Our starting design is an 80-residue helical minibinder, set against a polynucleotide kinase (PNKP) phosphatase domain-containing protein from Actinomycetes. Every structure and outcome here comes from computational prediction, not measurement.

Here is the target: METKPPAAIFDVDGTLADVSGVRHYVTGDPRKKDFEKFHAAASFAPANTAVVALASQTISEGSTVFVVTSRKERWRFRTAMWLRKWDVPHHYLMMRKDDDDRKDVEVKRDILARIQTHFDVILAVDDNPNVIALWEEKGIPTVVIPGWDASLKSVKHANGRSDD

And here is the binder: MDEEEEELEFAFEEVDDVIEDVISAADFSPDSPEDRLQYLARYLKSGGLSPTQREIFLKFLEFFTEEYEEQEELDEFLEQ

Co-folded model of the target and the binder:
Amino acid sequence: METKPPAAIFDVDGTLADVSGVRHYVTGDPRKKDFEKFHAAASFAPANTAVVALASQTISEGSTVFVVTSRKERWRFRTAMWLRKWDVPHHYLMMRKDDDDRKDVEVKRDILARIQTHFDVILAVDDNPNVIALWEEKGIPTVVIPGWDASLKSVKHANGRSDD
Amino acid sequence: MDEEEEELEFAFEEVDDVIEDVISAADFSPDSPEDRLQYLARYLKSGGLSPTQREIFLKFLEFFTEEYEEQEELDEFLEQ
């Protein structure tokens, strides 16, 4: 009957963008998180060229590419500027509403539901294990980008560096 | 080094800094893009921007308008 066009979802932080050097601003103790410093420094984060190439290939195969991020809408301009700077091929940028303070997983669940009203989501590309679990729960083939566990491993090794 | 590529990268970095200062001072809500555009237009008219900063700022307004229009179209489409 009606066939929904194919779509893919690409995360930004830790996926399209290598934010390993600045993630510490927004991890750990909630009282010490500094989203302004994160977003300022993330403007200079390098792209993950392999993931950018995957986005290009995805478009060439006929899918609509949604960049989906838990960054708040107030950072839309900086995020869109970054995508243009690195020539990231995409069709749409969907973000967290400024007044939405729920966990990343819940924000992305709602965004996925909106996309699925008109698209068949056939691919997700992400690094956050909790969000990856969501994509798997929804039956979406998922490409996992490594690096999330490195920040956790770094904290462990800092406390017990001698076993390195 | 591609001089044109370097100029584009520099221009986007400067636009980001200038726009961030304006946005931080204004405390705008993204829910009202028309109000934000009016504020940015008033800032452009206020003077104090160098010719280079003004050119970069105008590119920002064009880019922001395109981004806003794309988002409005998507929102309308998904609401059907």

From the binder's first helix, Glu13, Asp16 and Glu20 form salt bridges with target Lys85 or Arg78. Its third helix lays Phe63 across target Phe77, Ala80, Met81 and Arg84, then reaches a largely hydrophobic patch around target Tyr92, Met94 and Phe119. Each mutant is made from, and compared with, the best design so far, our baseline.

## Mutant 1: E79I

We begin with E79I, replacing a glutamate near the binder's end that has no lasting target contact. The thing to know about E79I is that it weakens the predicted interaction. No reliable pose emerges, so contacts cannot tell us why, though an exposed site may prefer a charge.

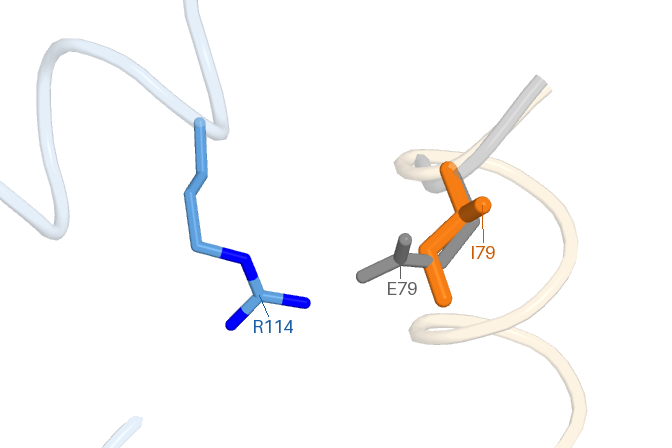
E79I near target Arg114, with the old side chain gray, the new one orange and target residues blue. Throughout, dashed lines are the polar contacts of just the one model drawn; the text goes by what most predictions agree on, which may be fewer bonds.

## Mutant 2: E20V, F60Y, F63A, L78F

E20V replaces the partner of target Arg78, F60Y and F63A change rings resting on target Phe77, and L78F alters a leucine in the hydrophobic patch. Carrying these replacements, the binder is probably weaker than the baseline, as modelled. Its placement is uncertain; losing a salt bridge could matter, but we cannot single out a cause.

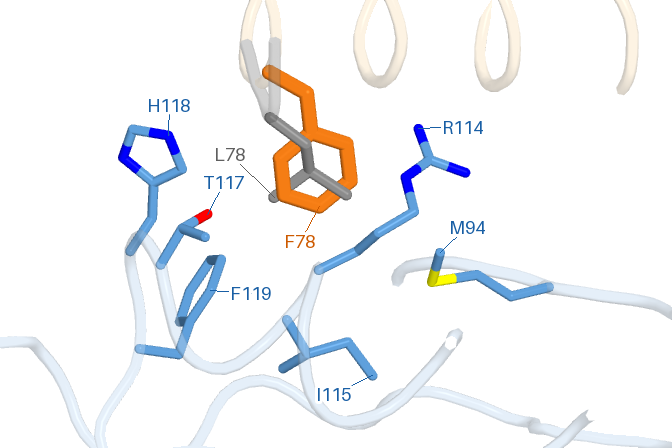
L78F with target Met94, Arg114, His118 and Phe119.

## Mutant 3: D16L

D16L replaces a first-helix aspartate that pairs with target Arg78. Seemingly, this mutant's computed affinity is about the same as the baseline's. Leu16 lies against target Arg78 and Met81, while the binder's second helix reaches target Phe77 and Asp98. New packing may offset the lost charge pair. We keep the baseline.

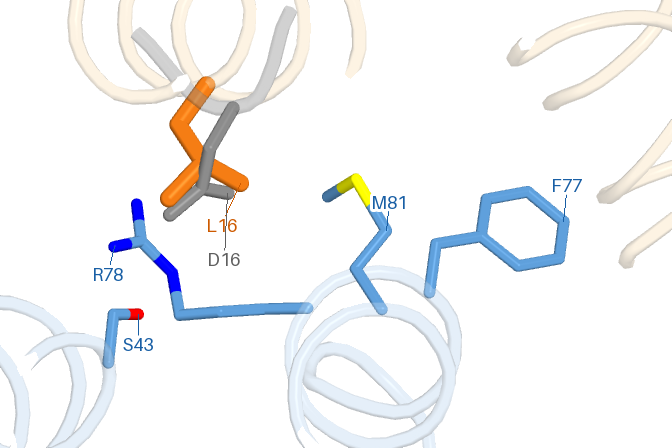
D16L with target Phe77, Arg78 and Met81.

## Mutant 4: E20L, F63N

E20L removes an acid paired with target Arg78 but also close to the like-charged target Glu36; F63N replaces the ring spanning target Phe77 to Arg84. The thing to know is that together they weaken the modelled interaction. No dependable pose remains. Any relief from repulsion is perhaps outweighed by the lost attraction and packing.

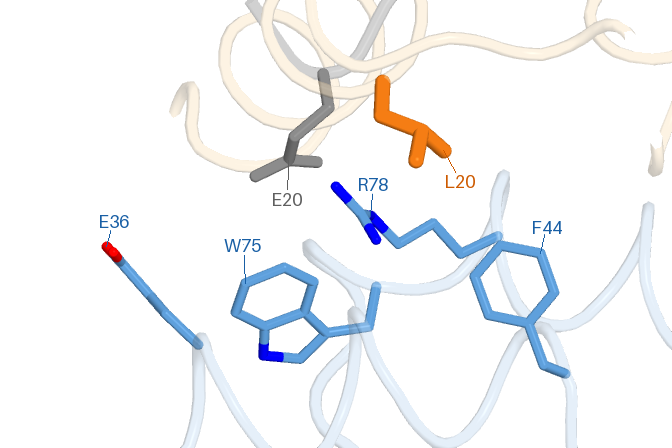
E20L with target Glu36, Phe44, Trp75 and Arg78.

## Mutant 5: F63A, E67D, F77L

Along the third helix, F63A removes that same ring, E67D shortens the partner of target Arg76, and F77L replaces a ring touching target His118 and Phe119. Carrying these, the binder is predicted to be little different from the baseline, which stays. Ala63 keeps only target Arg84, Leu77 only target Phe119, and Asp67 retains the salt bridge. The binder shifts and its Glu70 pairs with target Arg84, possibly compensating.

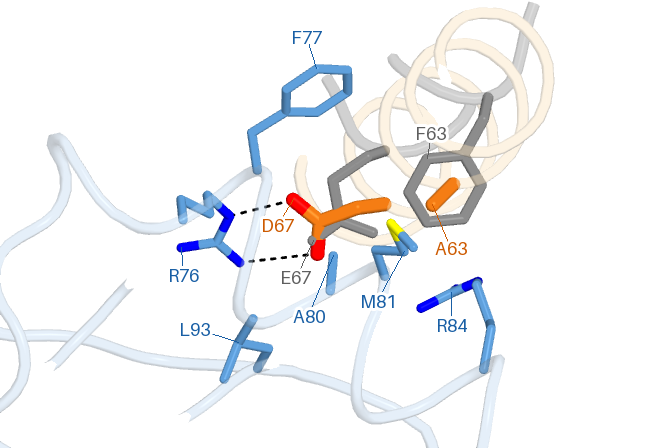
E67D and F63A with target Arg76, Ala80, Met81 and Arg84.

## Mutant 6: E70A

E70A trims a third-helix glutamate with no regular partner in the baseline. Seemingly, the predicted affinity is higher, and we carry E70A forward. Alanine has no regular partner either, but the binder resettles: its Leu37 meets target Phe77 and its Phe64 meets target Met81, while its Glu20 moves away from target Glu36 and some first-helix packing goes. The benefit looks indirect, perhaps reflecting alanine's preference for helices.

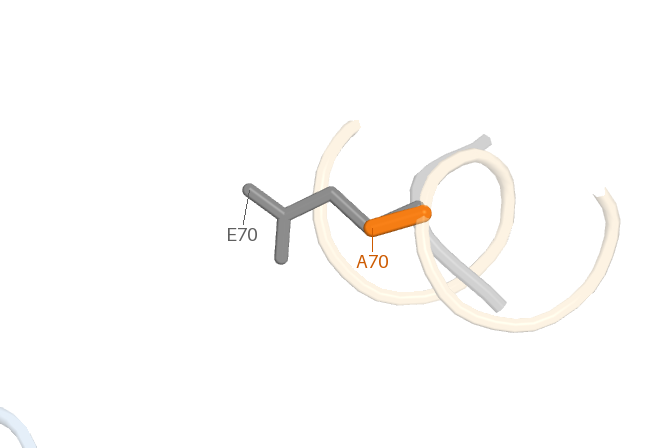
E70A, with no target residue near enough to draw.

## Mutant 7: E62D, F63A

E62D shortens an unengaged third-helix acid, and F63A removes the ring now covering target Ala80, Met81 and Arg84. The thing to know about this pair is that it weakens the computed interaction. In a shifted pose, Asp62 remains unengaged and Ala63 touches only target Arg84. Lost packing or aspartate's poorer helix formation could be responsible.

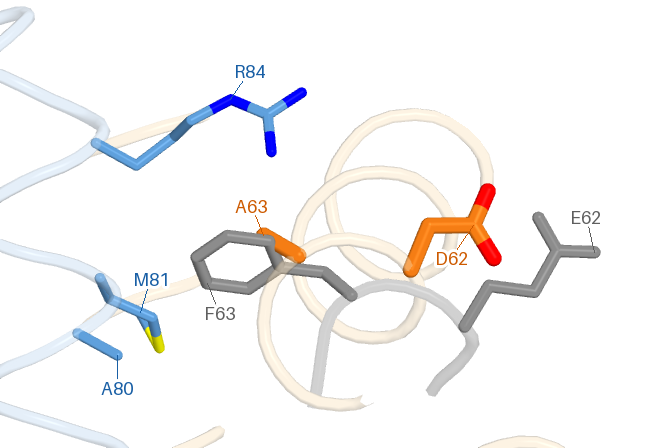
F63A and E62D with target Ala80, Met81 and Arg84.

## Mutant 8: F64M, Q71Y

Still on the third helix, F64M replaces a ring against target Phe77 and Met81, and Q71Y a glutamine against target Arg76. Carrying both, the binder is expected to be weaker than the baseline. Tyr71 still meets target Arg76, but Met64 holds only target Phe77. Uncovering target Met81 may be the cost, along with binder Glu20 again approaching target Glu36.

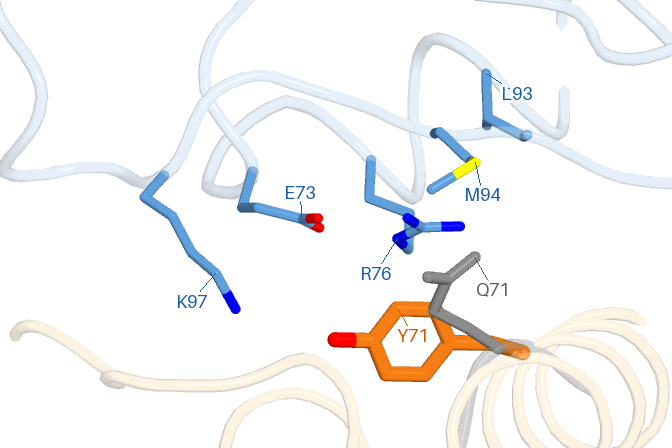
Q71Y with target Glu73, Arg76, Leu93 and Met94.

## Mutant 9: I19V, F60Y, F63A, E67D

I19V changes a residue grazing target Met81, and F60Y a ring resting on it. F63A removes the neighboring ring, and E67D shortens the acid paired with target Arg76. Seemingly, the modelled affinity is higher, so all four join the baseline.

The binder repositions. Val19 and Tyr60 sit against target Met81, Tyr60 and Ala63 touch target Arg84, and Asp67 keeps its salt bridge. Binder Ile23, Phe64 and Ala70 gain target Phe77, Ala80 and Tyr92 respectively, although binder Phe12 and Leu37 give up packing. Smaller side chains may permit this seating, but the credit belongs to the group.

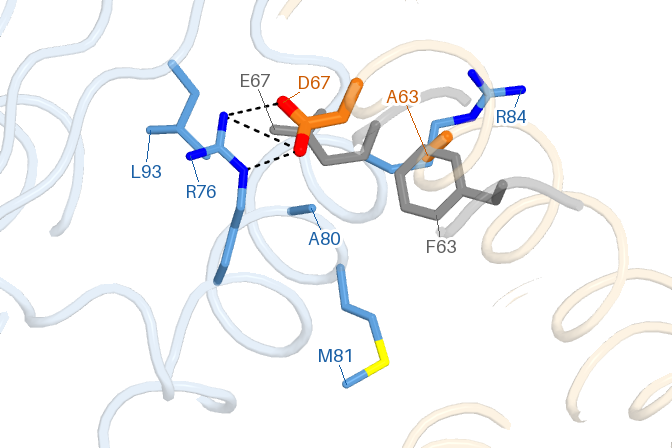
E67D and F63A with target Arg76, Ala80, Met81 and Arg84.

## Mutant 10: E13A, E62Q, D67Q, E79Q

Now we neutralize acids: E13A against target Phe44, E62Q and D67Q at salt bridges with target Arg84 and Arg76, and E79Q at the unengaged end. The thing to know is that this set greatly weakens the predicted interaction. The binder finds no convincing placement, plausibly because this arginine-rich surface needs negative partners.

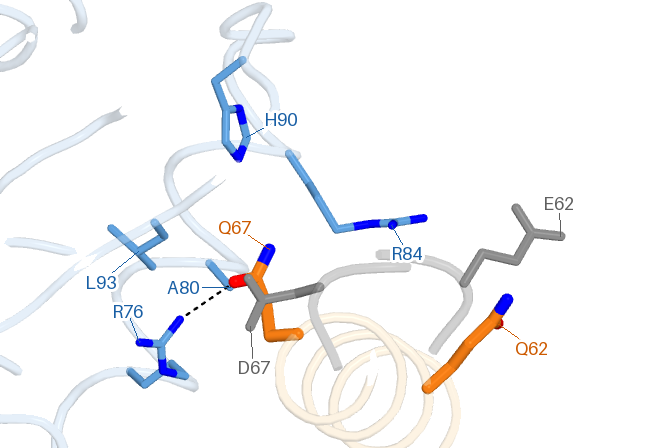
D67Q and E62Q with target Arg76, Ala80 and Arg84.

## Mutant 11: L78F

L78F, by itself, enlarges a leucine that now touches only target Arg114. Carrying it, the binder is probably no different in computed strength, and the baseline stands. Phe78 adds target Met94 and Ile115, but binder Asp75 loses its salt bridge with target Arg114, which may make an even trade.

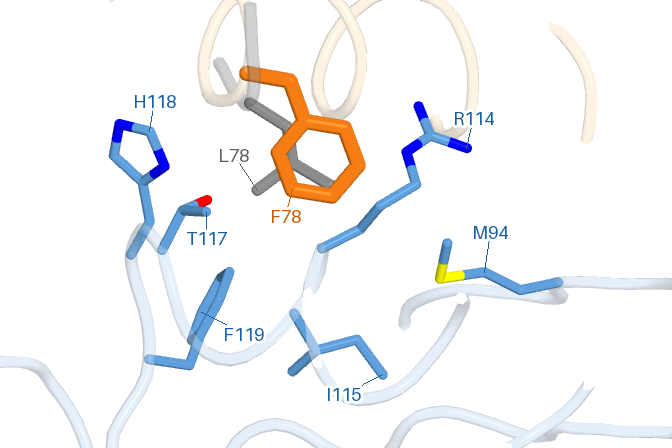
L78F with target Met94, Arg114 and Ile115.

## Mutant 12: D16N, K59N, L78F

L78F returns alongside D16N, where the aspartate brushes target Phe44 and Met81, and K59N, where a third-helix lysine brushes target Arg84. Seemingly, the predicted affinity is higher, and we keep all three.

Asn59 hydrogen-bonds with target Arg84, Asn16 settles against target Met81, and Phe78 covers target Met94 and Arg114. Binder Glu9 also pairs with target Lys85. Swapping a positive charge for a hydrogen-bond acceptor beside arginine makes chemical sense, though K59N is never tested alone.

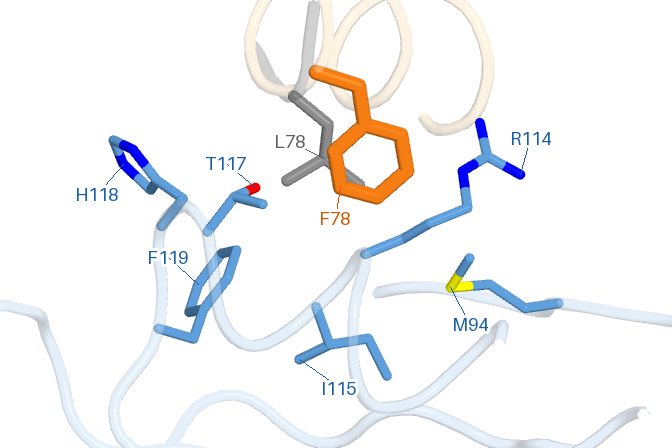
L78F with target Met94, Arg114 and their neighbors.

## Mutant 13: F10A

F10A removes a first-helix ring with no sustained target contact. The thing to know about F10A is that it leaves the modelled interaction essentially alone. Alanine makes no contact either, suggesting this site lies outside the interface. We keep Phe10.

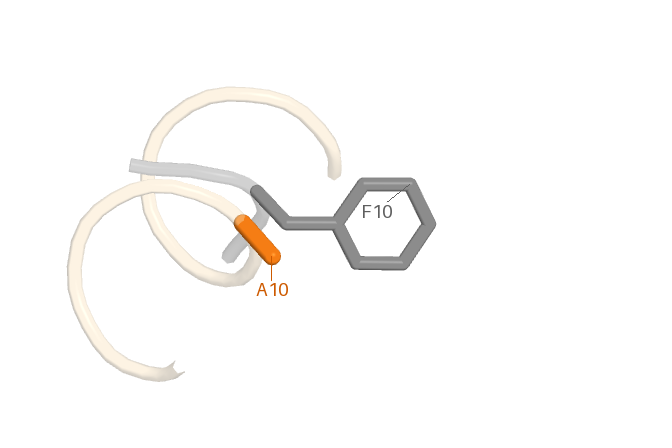
F10A, with no target residue within drawing range.

## Mutant 14: A63M

A63M lengthens the alanine touching target Arg84. Carrying it, the binder is predicted to be far weaker than the baseline. Yet Met63 reaches target Ala80, Met81 and Arg84, while binder Phe12 loses target Lys85. The contacts hardly explain so large a drop. Since phenylalanine was acceptable here earlier, bulk may be a problem specifically in the present seating.

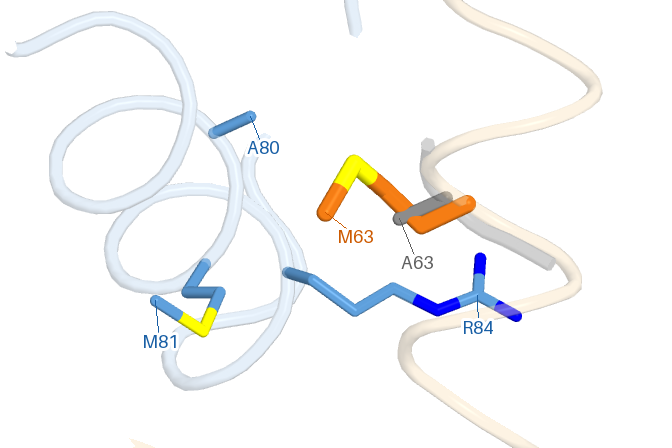
A63M with target Ala80, Met81 and Arg84.

## Mutant 15: E20R, F77L

E20R reverses the charge paired with target Arg78, and F77L replaces the binder's ring against target His118 and Phe119. Seemingly, the computed affinity is far lower. There is no trustworthy pose to inspect, but arginine facing arginine should repel, and leucine may cover the aromatic patch less well.

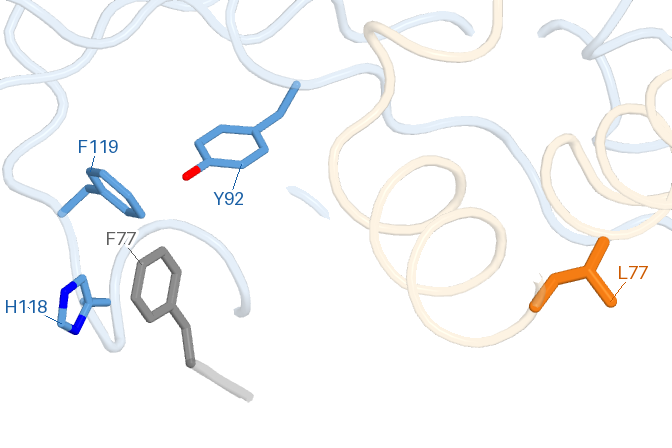
F77L, overlaid on the baseline's pose, with target Tyr92, His118 and Phe119.

## Mutant 16: E20P

E20P changes only that first-helix partner of target Arg78. The thing to know about E20P is that it sharply weakens the predicted interaction. Pro20 has no stable contact, and binder Asn16 and Val19 leave target Met81, although residues farther along pick up target Phe77 and Arg78. Proline probably distorts the helix as well as removing the salt bridge.

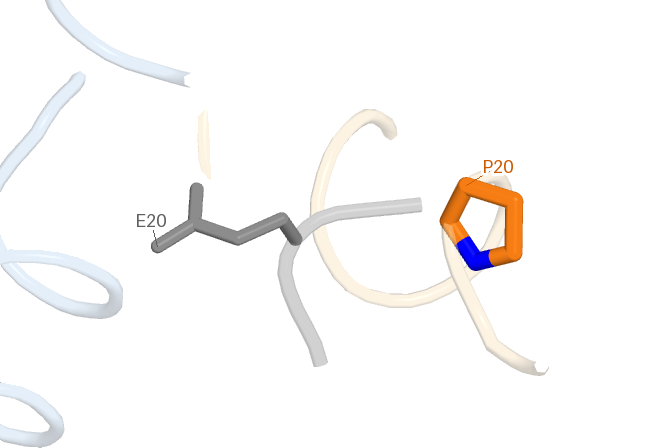
E20P, with the previous binder overlaid on the new pose and no target residue close enough to draw.

## Mutant 17: S32Y, E72M

S32Y changes a loop serine and E72M a third-helix glutamate, neither in persistent contact with the target. Carrying both, the binder is probably stronger than the baseline, as modelled, and we keep them. Neither new side chain engages the target steadily, so the contacts leave this gain unexplained.

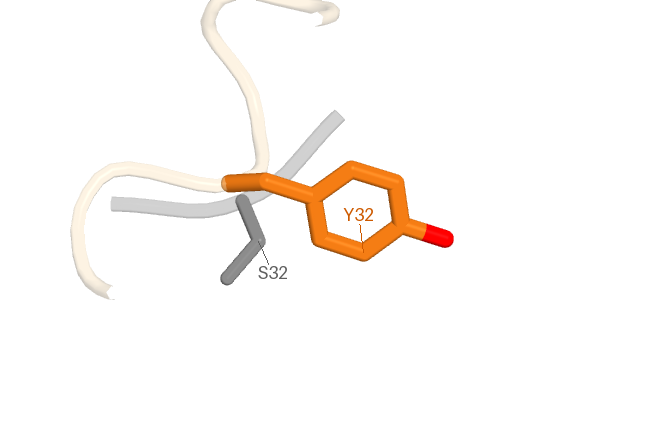
S32Y, with no target residue near enough to show.

## What this target wants

That mutant is our best design overall: MDEEEEELEFAFEEVNDVVEDVISAADFSPDYPEDRLQYLARYLKSGGLSPTQREIFLNYLEAFTEDYEAQMELDEFFEQ

It carries D16N, I19V, S32Y, K59N, F60Y, F63A, E67D, E70A, E72M and L78F. It is predicted to bind far better than the starting design, through a confidently modelled interface.

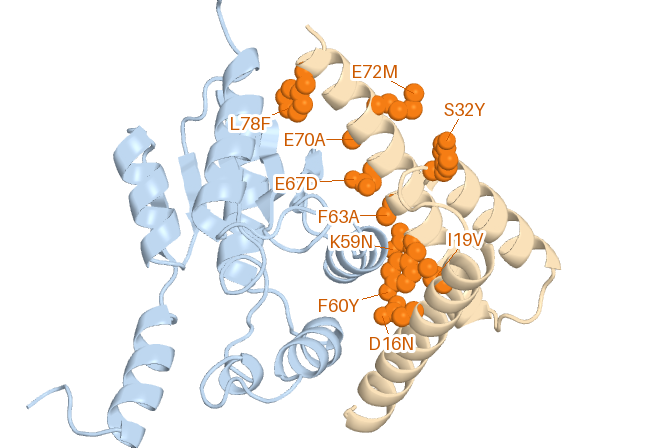
The final complex, with the target pale blue, the binder pale orange and side chains changed from the start as orange spheres.

So what do the predictions favor? First, they favor acids facing the target's positive charges: binder Glu9 at target Lys85, Glu20 at target Arg78, Asp67 at target Arg76, and Glu62 and Glu66 at target Arg84, where the binder's neutral Asn59 adds hydrogen bonds.

Second, they favor hydrophobic cover. Binder Val19, Ile23, Tyr60 and Phe64 gather around target Phe77 and Met81, while binder Leu74, Phe77 and Phe78 occupy the patch around target Tyr92, Met94 and Phe119. Leucine serves about as well at binder position 78. Between these regions, alanine suits binder position 70 and, in this seating, position 63.

Finally, the predictions argue against stripping several acids at once, giving up binder Glu20 or Glu79, putting proline into the first helix, or restoring bulk at position 63. They favor side chains that suit the way the whole binder sits, and extra contacts alone do not guarantee that.